Student: The target is an acetyltransferase (GNAT) domain-containing protein from Chryseolinea: MFFTIHHRNPTLAEYQTLRQRVSWPAFDDALAGAGLSKSLFSVVIQNEHGHTVGMGRIVGDDALYFNIHDVIVVPECQRQGVGKMIVKELLAYADKKGGTNSQIGLSSSKGREAFYRAFGFTERPNDRMGAGMVLVKK

The starting minibinder is: SAAAIKKRLKGLSPIGQRKLLLKLEIKKEFYAAQDVLNEMTDEVKEKGGDSAAAKAAVAEIEAMFQQLLKTAISQVKEVEKIQ

Computed backbone of the complex, before any changes:
């Protein structure tokens, strides 16, 4: 099967559908639209039939800090290399824009840590870095 | 990877091995051409931003994606006809 890799933001409909397909919490449409418009770089993956089956995006300052978010592959396309395609494209963008000591970060879904370690990501906490912290606004 | 390809070739007939290797070459060419189209997209956006001209050029590149996909699918269909 061929997958097409598109360097563009997903549409709002694509984004909301992809999040639903992996059972992630919904965002309000206006909030999602505003967030997507702030992406530094995004990739959209389509199958041979033109259906959107995956995405990933980077937010940040385009120099020092790059944060990967919304790495999504629909269940029926998982374990076919689509996640690897997405992360490779995102890392290529950050490598081009960043420099020495720039940081590329993400929060792995539970159980996906080894997948990201294969790209060279370091898990936190460790000897030098404390745990990642998140506050979910209610 | 070379190890994953070697494992897939194991147990195939000579015709089956030939078809697999041809399909792998078509796939390699497809993704290489796709990389070029995405480099073009990135350059258009870098130089033109969100201008109307840049958006039009990106739309033309999207049409090239569709043609590339059609060609690759057609090539795989021809490989499947080999006897």
């Amino acid at each position: 099967m061929f997958f097409t890799i598109h360097h563009r933001n997903p549409t709002l409909a694509e984004y909301q559908t992809l999040r639903q397909r992996v059972s992630w919490p919904a965002f309000d449409d206006a909030l999602a639209g505003a967030g997507l418009s702030k992406s530094l770089f995004s990739v959209v993956i389509q199958n041979e039939h033109g259906h959107t089956v995956g995405m990933g995006r980077i937010v940040g300052d385009d120099a020092l800090y790059f944060n990967i978010h919304d790495v999504i592959v629909v269940p029926e396309c998982q374990r076919q290399g689509v996640g690897k395609m997405i992360v490779k494209e995102l890392l290529a963008y950050a490598d081009k824009k960043g420099g020495t000591n720039s940081q590329i970060g993400l929060s792995s879904s539970k159980g996906r840590e080894a997948f990201y370690r294969a790209f060279g990501f370091t898990e936190r906490p460790n000897d030098r870095m404390g745990a990642g912290m998140v506050l979910v606004k209610k | 990877s070379a190890a994953a390809i070697k494992k897939r070739l194991k147990g195939l007939s000579p015709i089956g091995q030939r078809k697999l290797l041809l399909k792998l070459e078509i796939k390699k060419e497809f993704y290489a051409a796709q990389d070029v189209l995405n480099e073009m997209t990135d350059e258009v956006k870098e130089k033109g931003g969100d201008s109307a001209a840049a958006k039009a050029a990106v739309a033309e590149i999207e049409a090239m994606f569709q043609q590339l996909l059609k060609t690759a699918i057609s090539q795989v269909k021809e490989v499947e006809k080999i006897q």

How does it sit?

Tutor: The structures are models, and every verdict on binding is computed rather than measured. Binder helix 2 runs along the target's N-terminal loop and strand, where Tyr31, Gln34, Asn38 and Lys45 hydrogen-bond to the backbone between target Phe3 and His7. Side chains from helices 2 and 3, including Phe30, Leu69 and Ala72, surround target Phe2.

Student: What does F30K do to the binder?

Tutor: Predicted binding is greatly reduced. Phe30, on helix 2, rests against target Phe2 and Phe3, and with lysine no reliable binding mode emerges. A charge probably suits this aromatic patch poorly.

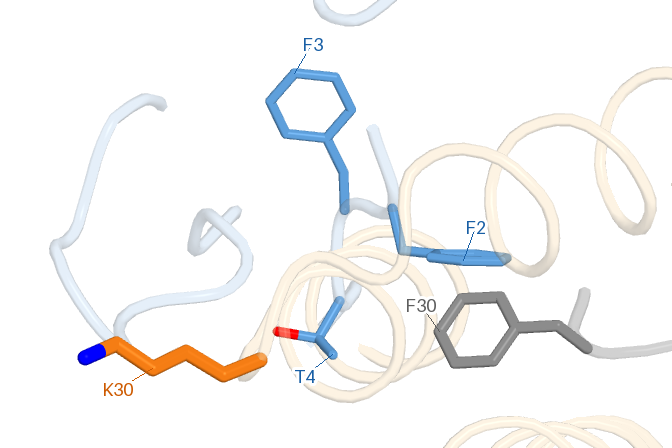
F30K is overlaid on the earlier pose near target Phe2, Phe3 and Thr4, with the old side chain gray, the new one orange and the target blue. The close-ups each come from a single predicted structure, whose polar contacts are dashed; the description keeps to bonds found in a majority of the models.

Student: And T41I, on the same helix?

Tutor: It comes out ahead in the prediction and becomes the baseline. Thr41 only grazes target His7, and isoleucine makes no lasting target contact, so the contacts don't explain the gain.

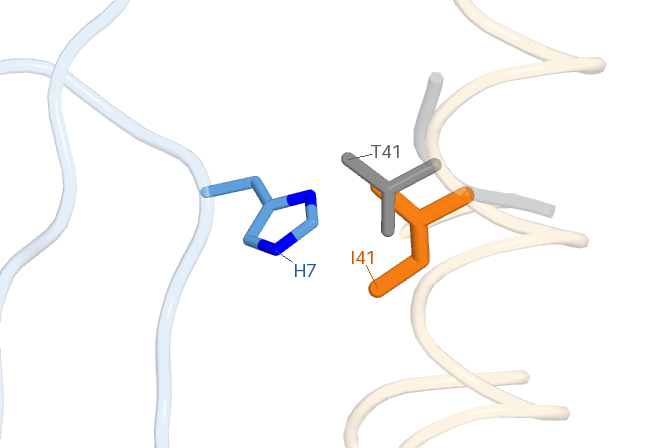
T41I is shown with target His7.

Student: What about Y31V with N38T?

Tutor: That design is far inferior by the score. Val31 loses tyrosine's hydrogen bond to the target Phe3 backbone and its packing on Met85. Thr38 loses asparagine's bond to the Ile5 backbone and only brushes Ile5 and His7. Both seem too short, though their effects can't be separated.

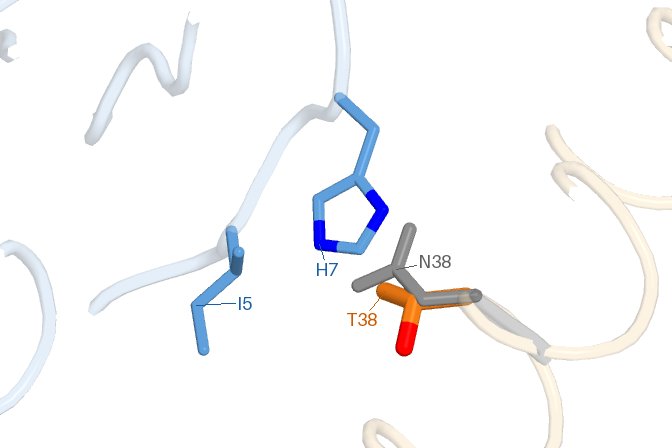
N38T is shown with target Ile5 and His7.

Student: How do E60K and F65R fare on helix 3?

Tutor: They outperform the baseline in silico, and both are carried forward. Phe65 hardly reaches target Ile5, whereas Arg65 lies against Thr4 and His6 and hydrogen-bonds to the Ile5 backbone. A long donor plausibly suits that exposed strand. Neither residue at 60 holds a target contact, but neither edit appears alone, so credit remains uncertain.

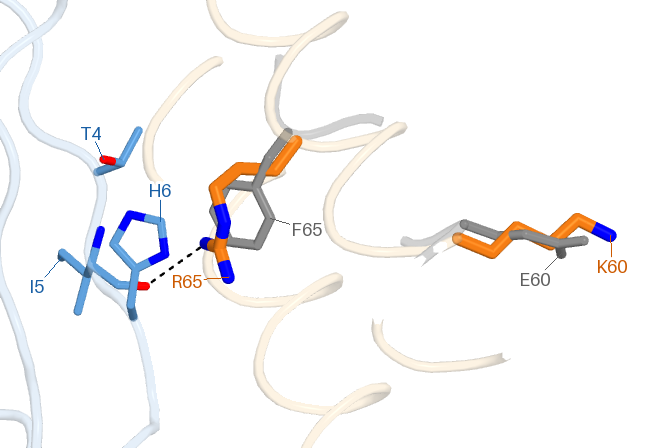
F65R and E60K are shown with target Thr4, Ile5 and His6.

Student: And K45W with E62K?

Tutor: The pair comes out behind in the prediction. Trp45 gives up lysine's bond to the target His7 backbone, and Lys62 loses glutamate's by now faint touch on His6. Binder Arg65 also trades packing on Thr4 for a bond to His6. Either edit could be responsible.

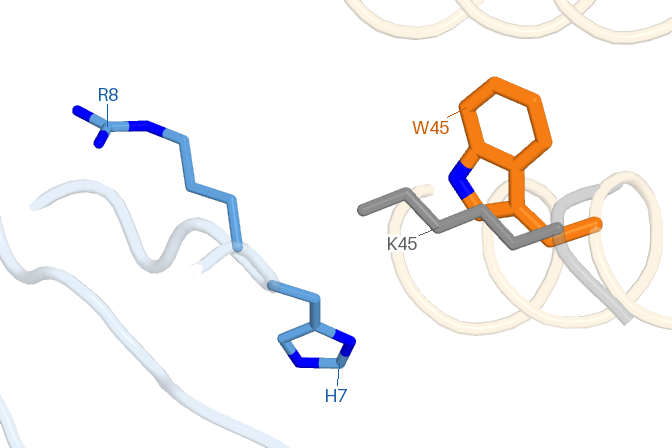
K45W is shown with target His7 and Arg8.

Student: What happens with F30Y and E62D?

Tutor: Predicted binding is essentially unchanged, so the baseline stays. Tyr30 keeps a ring on target Phe2, adds packing on Phe3 and hydrogen-bonds to its backbone. Binder Tyr31 gains contact with Ile5, while Asp62 falls away from His6. The added contacts bring no net benefit.

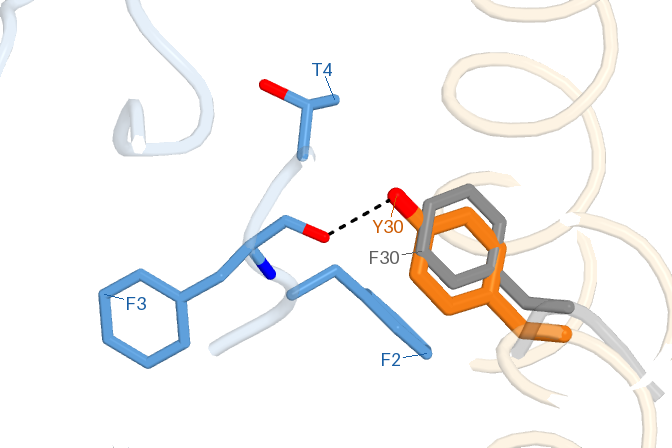
F30Y is shown with target Phe2, Phe3 and Thr4.

Student: How about K45H alone?

Tutor: It is about level by the score and isn't kept. Histidine only skims target His7, so lysine's backbone bond appears dispensable. Losing that bond is therefore unlikely to explain the K45W pair's result by itself.

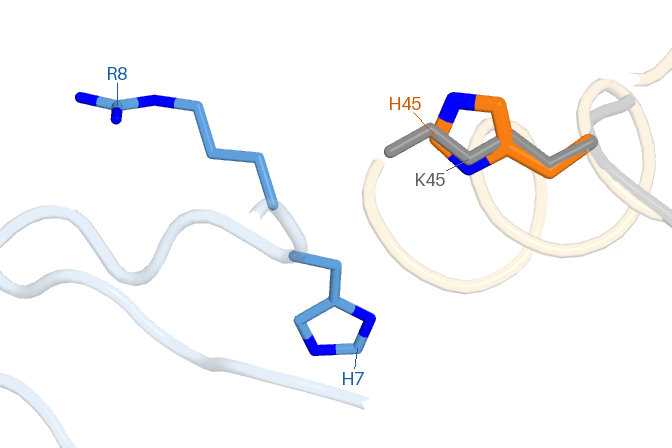
K45H is shown with target His7 and Arg8.

Student: What does Q34M do, in helix 2?

Tutor: It underperforms in silico. Methionine still packs on target Thr4 and Ile5, but lacks the amide that bonds to the backbone of Phe3 and Ile5. New contacts from binder Arg65 to His6 and Leu69 to Thr4 apparently don't compensate.

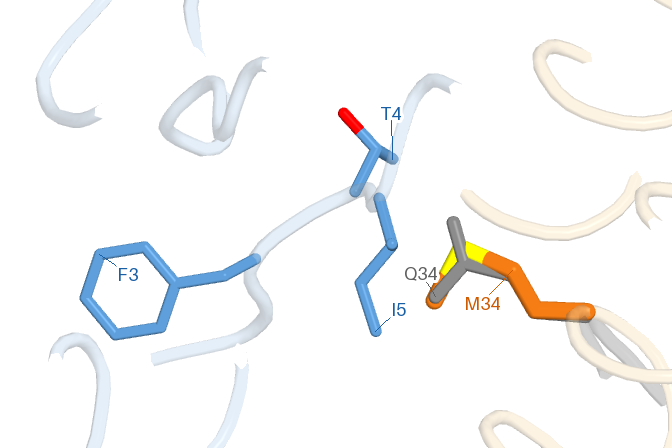
Q34M is shown with target Phe3, Thr4 and Ile5.

Student: And Y31D?

Tutor: It falls far behind in the prediction, with no dependable pose. Tyrosine reaches both the target Phe3 backbone and Met85. Aspartate probably can't span that distance, and it puts a charge beside nonpolar groups.

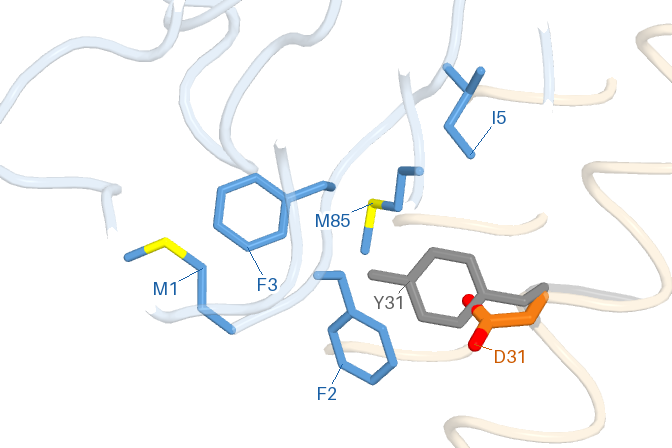
Y31D is overlaid on the earlier pose near target Met1, Phe2, Phe3, Ile5 and Met85.

Student: What about K45R?

Tutor: Predicted binding holds roughly steady, and Lys45 stays. Arginine, another long, positive donor, keeps the bond to the target His7 backbone. Contacts of binder Phe30, Arg65 and Leu69 shift, with no evident net effect.

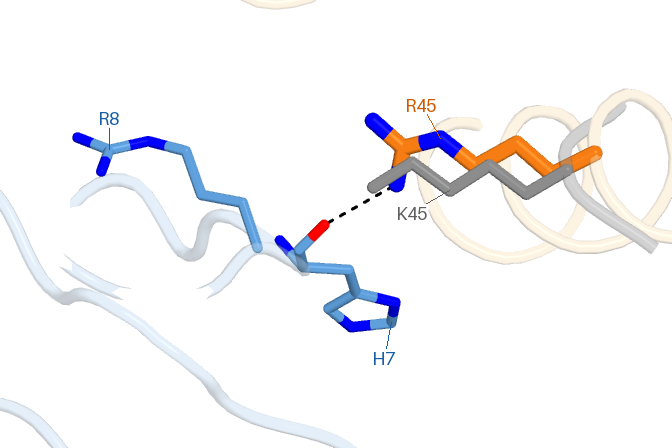
K45R is shown with target His7 and Arg8.

Student: How does Q34L compare?

Tutor: It is inferior to the baseline by the score. Like methionine, leucine packs on target Thr4 and Ile5 without either backbone bond. Binder Arg65 also loses its hold on those two residues, though it bonds to His6 and Leu69 reaches Thr4. Packing alone seems insufficient at 34.

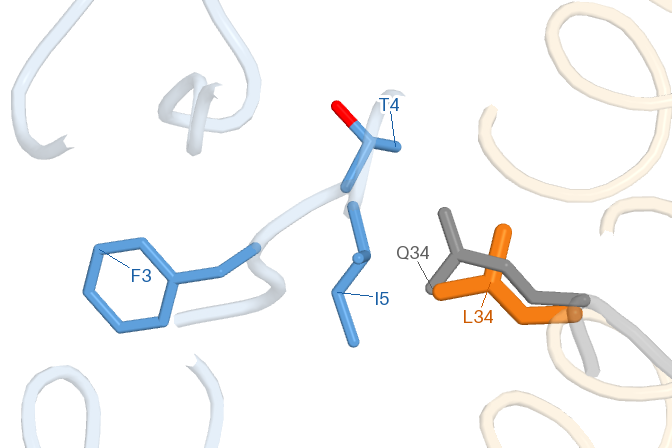
Q34L is shown with target Phe3, Thr4 and Ile5.

Student: And A3S together with Q34S?

Tutor: Predicted binding is reduced. Binder position 3, on helix 1, has no stable target contact before or after. Ser34 loses both backbone bonds and scarcely meets target Ile5, while binder Glu62 gains a bond to His6. Serine is polar but probably too short, although A3S could contribute.

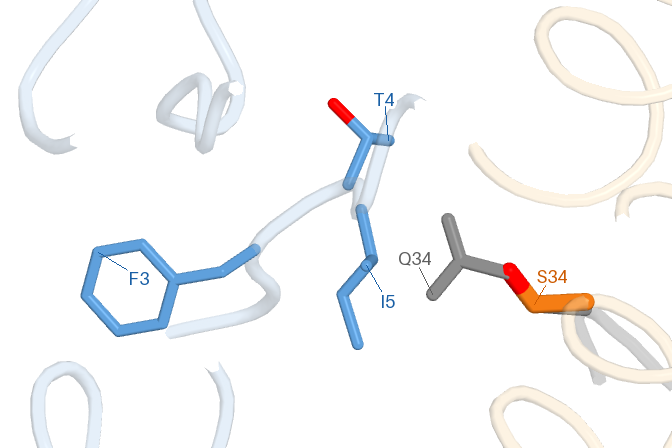
Q34S is shown with target Phe3, Thr4 and Ile5.

Student: What comes of Y31N with L69I?

Tutor: The design underperforms by a wide margin in silico. Asn31 just brushes target Phe3, losing the backbone bond and the Met85 contact. On helix 3, Ile69 meets Thr4 instead of Phe2 and Glu48. Both may matter, but the drop matches the other designs lacking Tyr31.

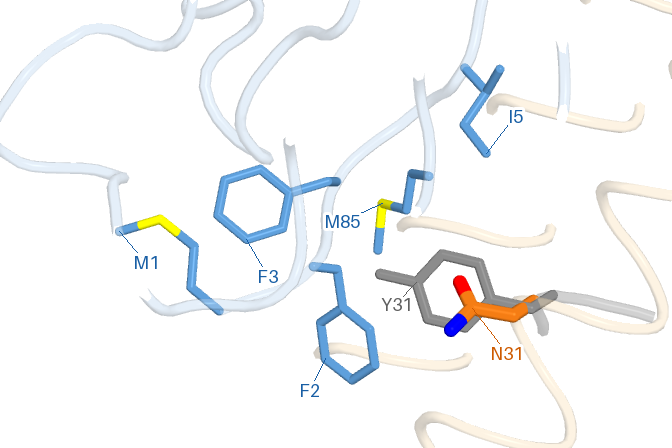
Y31N is shown with target Met1, Phe2, Phe3, Ile5 and Met85.

Student: And L69F by itself?

Tutor: It comes out behind in the prediction. The ring keeps leucine's contacts with target Phe2 and Glu48 and adds Phe3, Thr4 and Asn47. However, binder Ile73 leaves Phe2, and Arg65 swaps packing on Thr4 for a bond to His6. The extra bulk may displace its neighbours.

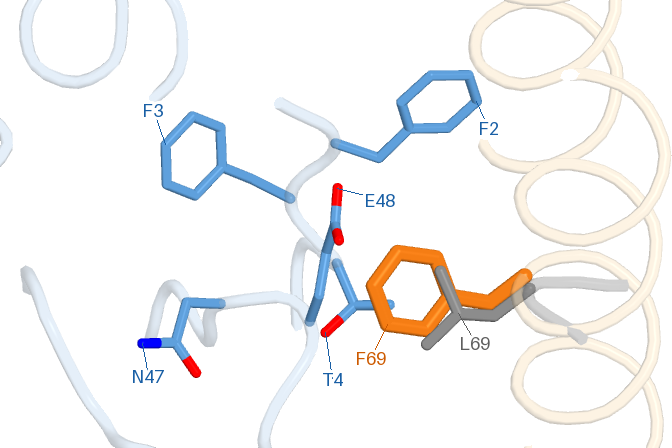
L69F is shown with target Phe2, Phe3, Thr4, Asn47 and Glu48.

Student: What about K27E with A72E?

Tutor: Predicted binding is sharply reduced, and the binder finds no convincing placement. Lys27 and Ala72 both pack on target Phe2, from helices 2 and 3. Carboxylates around that ring are probably costly, though one edit might account for the whole loss.

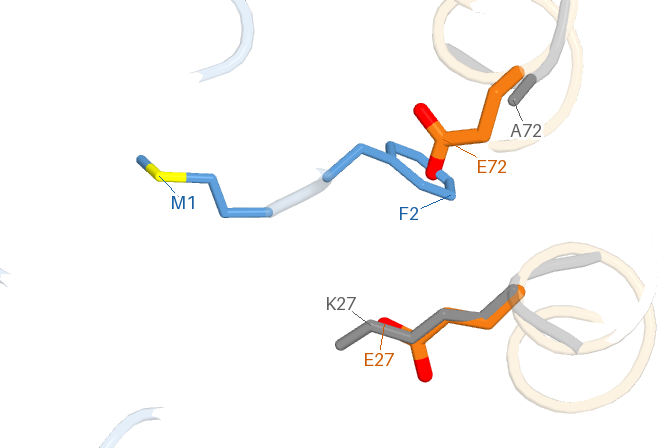
K27E and A72E are overlaid on the earlier pose near target Met1 and Phe2.

Student: And E46L with R65Y?

Tutor: That design is much inferior by the score. Leu46, on helix 2, loses the salt bridge that glutamate makes with target Lys96 in the baseline. Tyr65 keeps arginine's Thr4 contact and Ile5 backbone bond but loses His6. Binder Leu69 gains Thr4, while Gln34 loses its bond to the Phe3 backbone. The blame can't be assigned to one edit.

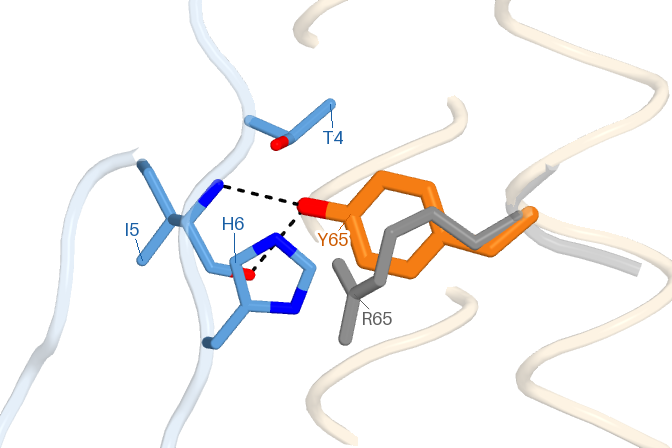
R65Y is shown with target Thr4, Ile5 and His6.

Student: Which design is best overall?

Tutor: The one carrying T41I, E60K and F65R, which comes out far ahead of the start in the prediction and has a confidently modelled interface: SAAAIKKRLKGLSPIGQRKLLLKLEIKKEFYAAQDVLNEMIDEVKEKGGDSAAAKAAVAKIEAMRQQLLKTAISQVKEVEKIQ

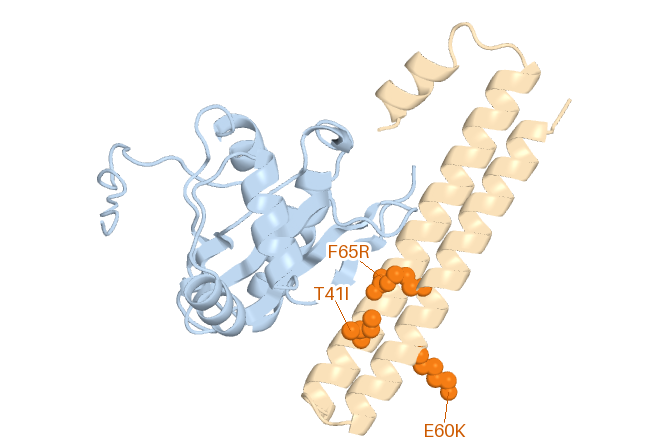
The final complex is shown with the target pale blue, the binder pale orange and the side chains that differ from the start as orange spheres.

Student: So what does this target want from a binder?

Tutor: The predictions favor a snug nonpolar pocket around target Phe2, with an aromatic ring at binder position 30, leucine at 69, and packing from Ile26, Lys27, Ala72, Ile73 and Val76. They also favor side chains that reach the backbone from target Phe3 to Ile5 and hydrogen-bond to it. Tyr31 and Gln34 have the clearest support. Asn38, Arg65 and the Glu46 salt bridge look useful, though their evidence comes from paired edits. Ile41 helps for unclear reasons, and position 45 accepts lysine, arginine or histidine.

The predictions argue against new charges around target Phe2, short side chains at binder position 31, nonpolar or short ones at 34, and extra bulk at 69, even when it touches more of the target.